# Nanobody mutations at the surface of an ArsR family regulator

Target, an ArsR family transcriptional regulator (possibly one domain of it): MNDYKNQILEILKNSEQPMDVEKIREAAGIGNWNTALKHLLELKLQGIIEGQKTTKSWVFWIKKEASER

Starting binder, a 122-residue nanobody: QVQLQESGGGLVQAGGSLRLSCAASGNISRILTMGWYRQAPGKEREFVASIDSDGITKYADSVKGRFTISRDNAKNTVYLQMNSLKPEDTAVYYCAVVVEGYDSDESYQDYWGQGTQVTVSS

Modelled complex:
Amino acid sequence: MNDYKNQILEILKNSEQPMDVEKIREAAGIGNWNTALKHLLELKLQGIIEGQKTTKSWVFWIKKEASER
Amino acid sequence: QVQLQESGGGLVQAGGSLRLSCAASGNISRILTMGWYRQAPGKEREFVASIDSDGITKYADSVKGRFTISRDNAKNTVYLQMNSLKPEDTAVYYCAVVVEGYDSDESYQDYWGQGTQVTVSS
């Protein structure tokens, strides 16, 4: 798993609220919005994080009960 | 722009097996991660299994050792082999994919299938 996915997971574990892609991108130090979205969508389909499309973007979070298993 | 065609669902007795398939077609540069989810009546959709472009798999605890995900990149198809089926596996099973498109504004997107019913009788 590359460093971006690990950084994203750490950020989401420390967040009490769902985070949008841009806030995750900035916190993880990722330069490209599409790069951040790629990693987030892969983590979501891998069952590691949750995500929901909004009107203009996506929000992502870790479901604590699922993530601790 | 991308279509997913699921197949292989049906009715089976407990202890039996089914193999699900999902073929992706359309405006696809590359398929990254593919996966299977399920939703039983009155429950939220749950993760079942995923396989990434390097062939790395992940499984929900409830299906480990019984279900096997695989993919055929030449056919853009993902499979779910379901063995030792239990009544609690009864659900609509959905495939999902993360694709890389050709347009930079929409380079990555997920797509979801219509679902295929799996019913396991006791």
């Amino acid at each position: 798993m590359n460093d971006y996915k690990n950084q994203i997971l750490e950020i989401l574990k420390n967040s009490e609220q769902p985070m949008d892609v841009e806030k995750i991108r900035e916190a993880a130090g990722i330069g490209n919005w599409n790069t951040a979205l790629k990693h987030l969508l892969e983590l979501k389909l891998q069952g590691i994080i949750e995500g929901q499309k909004t009107t203009k973007s996506w929000v992502f979070w870790i479901k604590k009960e699922a993530s601790e298993r | 722009q991308v279509q997913l065609q699921e197949s292989g669902g049906g009715l089976v007795q407990a202890g039996g097996s089914l193999r699900l398939s999902c073929a992706a077609s359309g405006n696809i540069s590359r398929i990254l991660t593919m996966g299977w989810y399920r939703q039983a009546p009155g429950k939220e959709r749950e993760f079942v299994a995923s396989i990434d472009s390097d062939g790395i798999t992940k499984y929900a605890d409830s299906v480990k050792g019984r279900f096997t995900i695989s993919r055929d990149n030449a056919k853009n198809t993902v499979y779910l082999q379901m063995n030792s089926l239990k009544p609690e596996d009864t659900a609509v099973y959905y495939c999902a994919v993360v694709v890389e498109g050709y347009d930079s504004d929409e380079s990555y997107q997920d797509y979801w299938g219509q679902g295929t019913q799996v019913t396991v009788s006791s």

The site centers on a helical stretch of the target that presents N34, L37, K38, L41, E42, K44, L45 and Q46. It extends to the loop residues G47, I48 and K63, and to W58 on a strand. Nanobody numbering is sequential along the chain. All structures and effects described here are computed, and none has been confirmed by experiment.

At the start, the nanobody's CDR1 lies against target K38, E42 and L45, while CDR2 meets Q46 and I48. CDR3 spans the helix from N34 to L45 and reaches W58. In the nanobody framework, Y37 hydrogen-bonds to the backbone of target K44 and L45, and F47 rests on target Q46 and G47.

## CDR3 and its neighbors along the helix

A96->Y + Y108->G is predicted to bind worse than the starting design. In CDR3, A96 sits against target L45, and Y108 covers target N34 and K38. The mutant has no reliable pose, so its contacts are unknown. Tyrosine may crowd a space suited to alanine, and glycine gives up a broad aromatic surface, but the two effects cannot be separated.

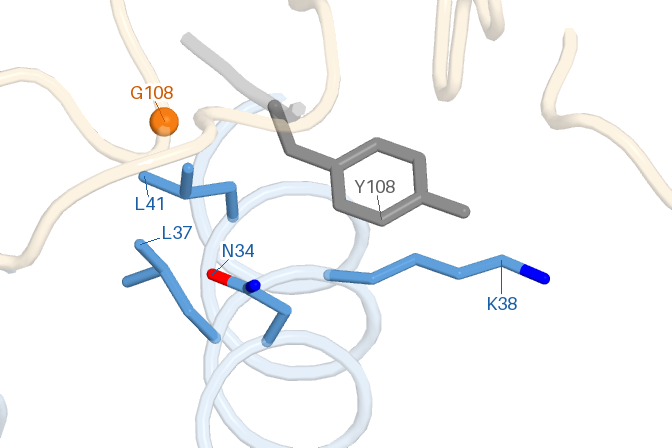
Y108->G is shown near target N34, L37, K38 and L41, with the old side chain in gray, the new one in orange and target residues in blue. Throughout, dashed lines are the polar contacts of just the one model drawn; the description keeps to bonds found in a majority of the models.

D52->W + D110->E also ranks lower than the start. D52 in CDR2 only grazes target Q46, while D110 in CDR3 forms a salt bridge with target K44 and leans on target W58. Glutamate keeps the charge but moves it outward, and tryptophan adds considerable bulk. Either could disturb the fit, and the model offers no dependable arrangement to examine.

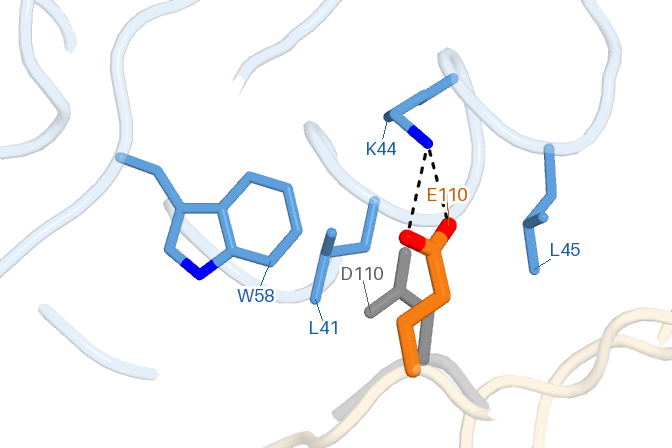
D110->E is shown with target L41, K44, L45 and W58.

T33->V + D110->L is predicted to bind better and becomes the best design so far. In CDR1, valine loses threonine's hydrogen bond to target E42 but stays against E42 and L45. Leucine at 110 gives up the salt bridge and lies against target K44, L45 and W58. Elsewhere, binder Y37 loses its hydrogen bond to the L45 backbone, and A96 loses its L45 contact.

Burying nonpolar surface around target L45 and W58 plausibly outweighs the lost polar bonds, which already compete with water. Neither mutation is tested alone, so the credit belongs to the pair.

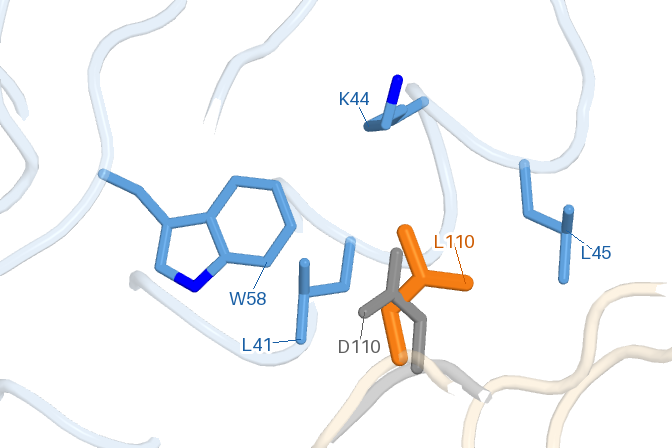
D110->L is shown among target L41, K44, L45 and W58.

## Around target L45 and the adjoining loop

K58->Q is predicted to be neutral relative to the best design so far and is not kept. The CDR2 lysine lies along target Q46 and I48, whereas the shorter glutamine only brushes Q46. Binder A96 regains its contact with target L45, which may offset that loss.

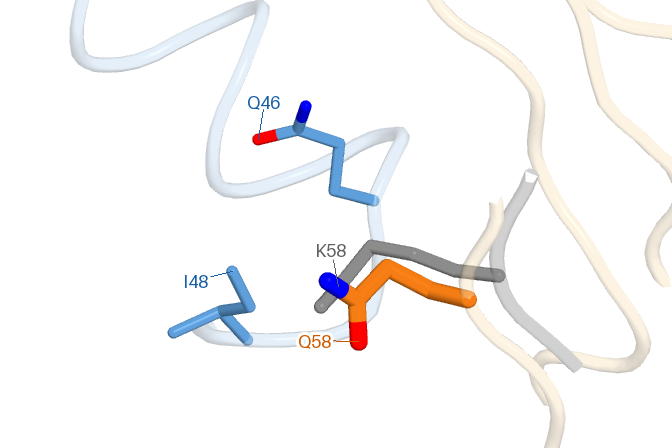
K58->Q is shown beside target Q46 and I48.

V97->I is expected to hurt. This CDR3 position has only marginal contact with target L45, before and after. Binder Y37 recovers its hydrogen bond to the L45 backbone, and binder D105 gains a backbone hydrogen bond with target N34, so the contacts do not explain the drop.

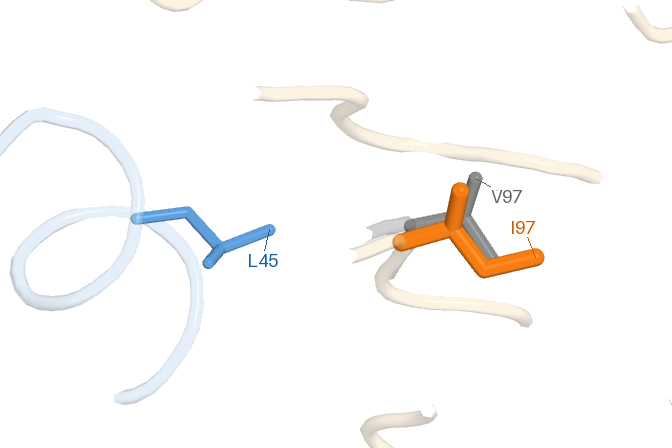
V97->I is shown next to target L45.

V33->M + D52->W gives a large predicted loss. V33 fits against target E42 and L45, D52 sits at the edge of Q46, and the model cannot place the mutant with confidence. Both replacements are larger, which suggests crowding. Tryptophan at 52 now appears in two lower-ranking mutants, though always alongside another mutation.

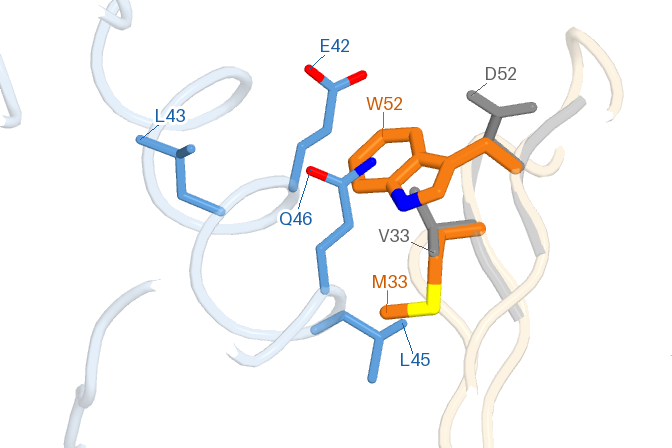
V33->M + D52->W is laid onto the earlier design's pose, near target E42, L43, L45 and Q46.

L32->T + L110->Y ranks lower. L32 in CDR1 contacts target K38, and L110 nestles against target K44, L45 and W58. No trustworthy pose emerges for the mutant. Threonine offers less hydrocarbon to the lysine's chain, and a rigid tyrosine ring may not fit where leucine does, but either mutation could be responsible.

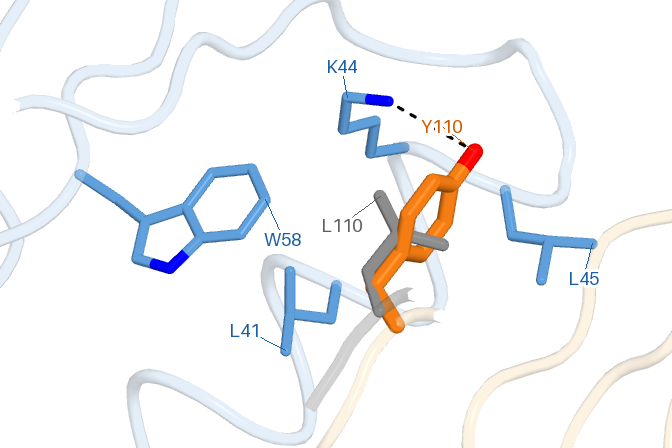
L110->Y is shown with target L41, K44, L45 and W58.

K58->V is predicted to be deleterious. Valine keeps the contact with target Q46 but no longer reaches I48. The loss comes despite a restored hydrogen bond from binder Y37 to the target L45 backbone, a contact between binder F47 and L45, and a salt bridge from binder E44 to target K63. Glutamine also loses I48 without a penalty, so that contact alone is not the explanation. A short, branched, nonpolar side chain may simply suit this partly polar spot less well.

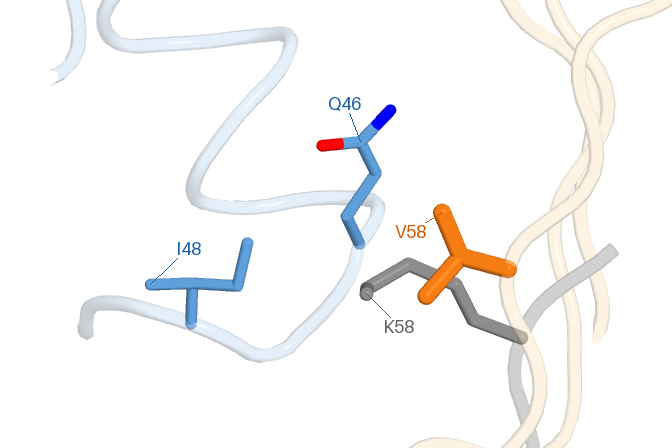
K58->V is shown beside target Q46 and I48.

V98->T is predicted to bind far worse, and its pose is uncertain. V98 in CDR3 rests on target L41 and L45. Threonine has nearly the same shape but replaces a methyl group with a hydroxyl. The likely cost is burying a polar group against leucine side chains that offer it no hydrogen-bond partner.

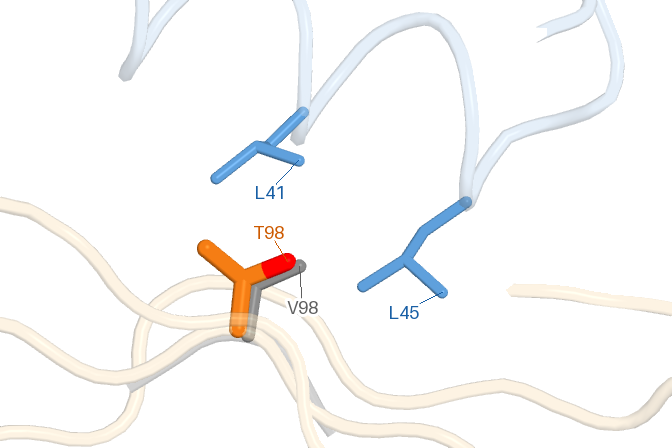
V98->T is shown against target L41 and L45.

With S50->K, the predicted loss is again large. The small CDR2 serine makes only light contact with target L45 and Q46, and the lysine mutant finds no convincing placement. Light contact need not mean spare room, and a long, charged side chain probably cannot be accommodated here.

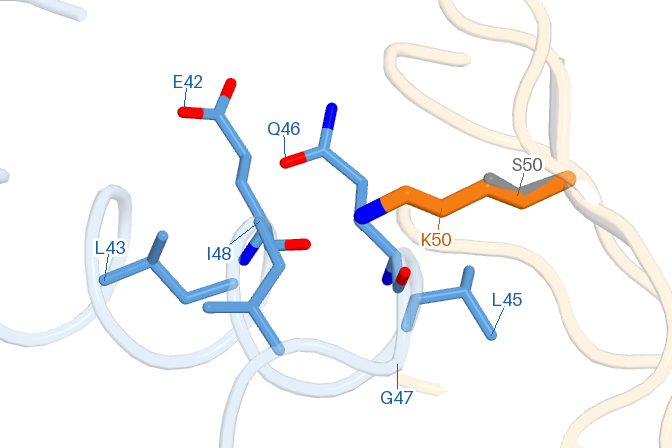
S50->K is laid onto the earlier design's pose, near target E42, L43, L45, Q46, G47 and I48.

## The CDR loops from target N34 to I48

L32->I + D105->E is predicted to bind worse. Isoleucine shifts the CDR1 contact from target K38 to E42. In CDR3, D105 skims target N34, while glutamate holds no lasting contact. The hydrogen bond from binder Y37 to the target L45 backbone and the salt bridge from binder E44 to target K63 both appear, without rescuing the mutant. Leaving K38 may contribute, though the mutation at 105 clouds that reading.

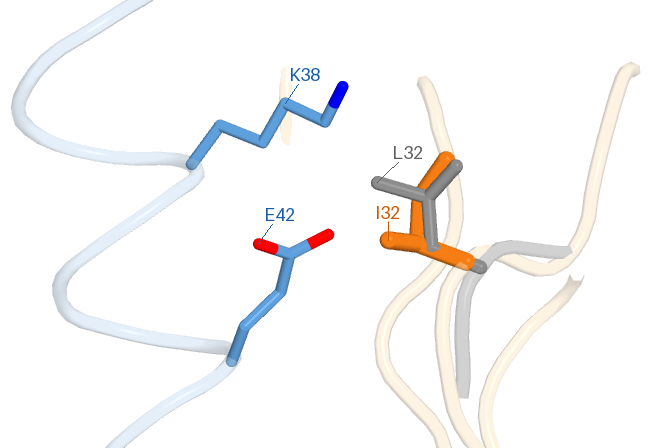
L32->I is shown with target K38 and E42.

S50->H + E106->V ranks far lower and yields no reliable complex. S50 lies close to target L45 and Q46, and E106 in CDR3 sits at the fringe of target N34. The result echoes S50->K and fits the idea that position 50 has little room, although the valine could also do harm.

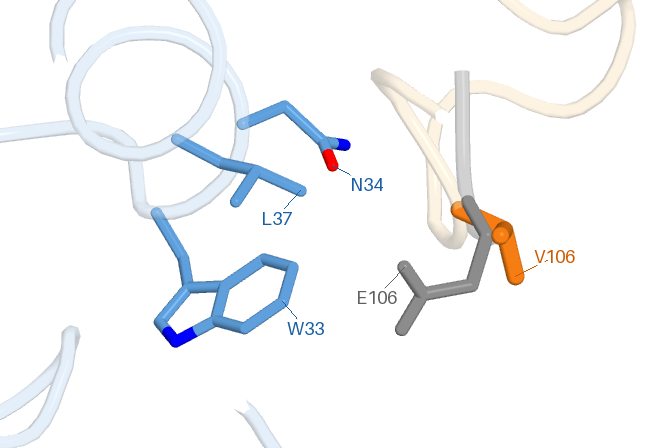
E106->V is laid onto the earlier design's pose, near target W33, N34 and L37.

L32->A + D105->Y is a predicted loss. Alanine still meets target K38, with a smaller surface, and tyrosine trades a faint contact with target N34 for an equally faint one with W33. Binder Y37 gains hydrogen bonds to the backbone of target L45 and G47, and A96 returns to L45, but binder L110 comes away from target W58. That lost nonpolar contact may matter more than the added bonds.

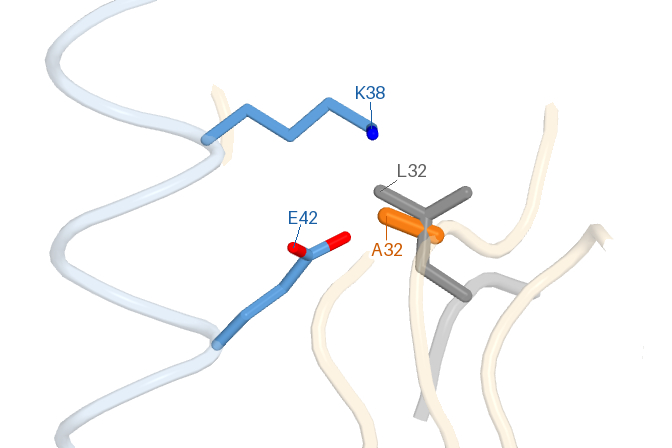
L32->A is shown with target K38 and E42.

K58->R is predicted to bind far better, making it the best design so far. Arginine keeps lysine's contact with target I48 and hydrogen-bonds to the backbone of target Q46. Binder S50 settles against Q46, A96 regains L45, and binder E44 pairs with target K63.

Arginine's long chain and flat guanidinium group are well suited to reaching a backbone carbonyl near the end of a helix. Lysine, glutamine and valine all lack this bond, making it a likely source of the gain. The salt bridge to K63 is a weaker explanation, since it also appears in lower-ranking mutants.

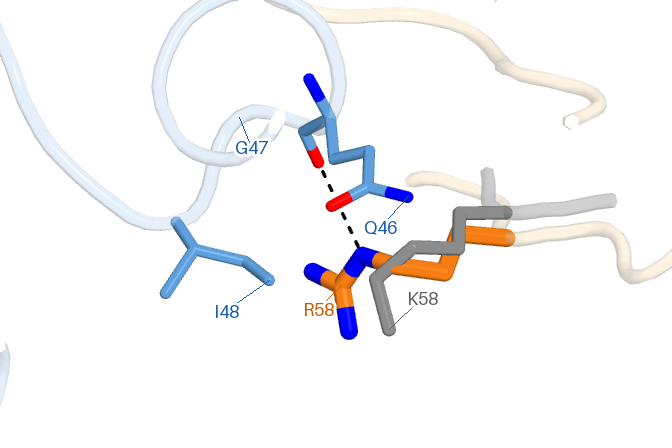
K58->R is shown with target Q46, G47 and I48.

V33->L + E106->F, made on the design carrying R58, is expected to hurt badly. V33 sits against target E42 and L45, and E106 just reaches N34, but the mutant's contacts cannot be modelled with confidence. Both enlargements of position 33 accompany large losses, suggesting a tight space. Both nonpolar replacements of E106 do too, however, so the cause remains open.

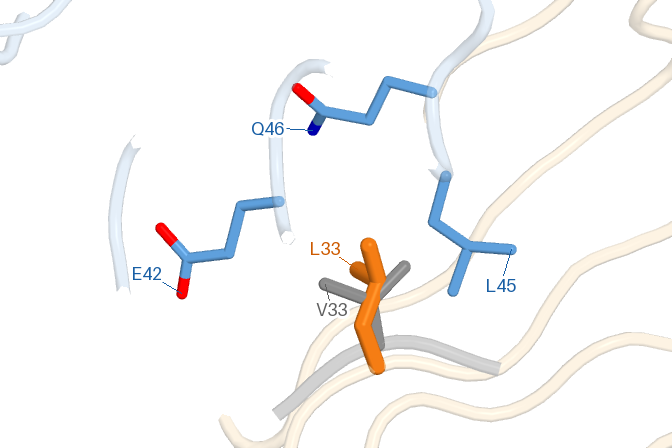
V33->L is shown near target E42, L45 and Q46.

S107->P ranks higher and is kept. The CDR3 serine hardly meets target N34, whereas the proline ring lies against it. Proline also restricts the backbone and may hold the loop in a shape that suits the helix.

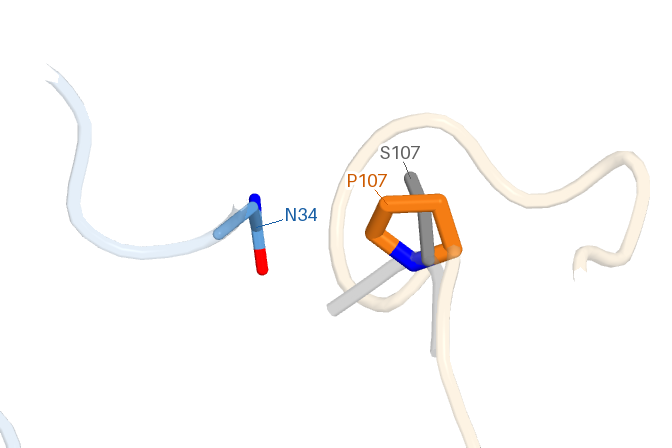
S107->P is shown beside target N34.

## The complete interface

The best design overall carries T33->V + K58->R + S107->P + D110->L. It is predicted to bind far better than the starting nanobody, and its interface is modelled with confidence.

Final sequence: QVQLQESGGGLVQAGGSLRLSCAASGNISRILVMGWYRQAPGKEREFVASIDSDGITRYADSVKGRFTISRDNAKNTVYLQMNSLKPEDTAVYYCAVVVEGYDSDEPYQLYWGQGTQVTVSS

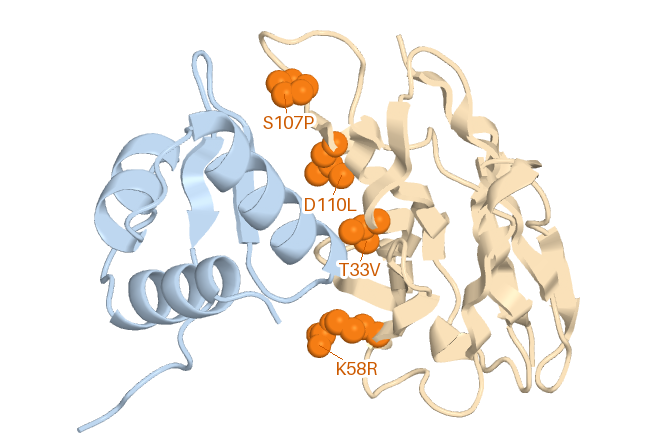
The whole final complex is shown with the target in pale blue, the binder in pale orange and the side chains that differ from the start as orange spheres.

The predictions favor a snug nonpolar surface around target L41, L45 and W58, supplied by binder V33, A96, V98 and L110. Near the end of the helix, they favor arginine at binder position 58, bonding to the target Q46 backbone while touching I48, with a small serine at 50. Toward target N34 and K38, the preferred design has proline at 107 and retains L32 and Y108. The nanobody framework completes the interface, with Y37 bonded to the target K44 backbone, F47 against target Q46 and G47, and E44 paired with target K63.

The clearest things to avoid are a polar group at binder position 98 and a long, charged side chain at 50. Valine at 58 and isoleucine at 97 also rank lower. Extra bulk at 33, 52, 96 or 110 and nonpolar residues at 106 look unfavorable, though that evidence comes only from paired mutations. Added hydrogen bonds and salt bridges do not by themselves ensure a predicted gain, and they seem most useful when the close nonpolar fit is preserved.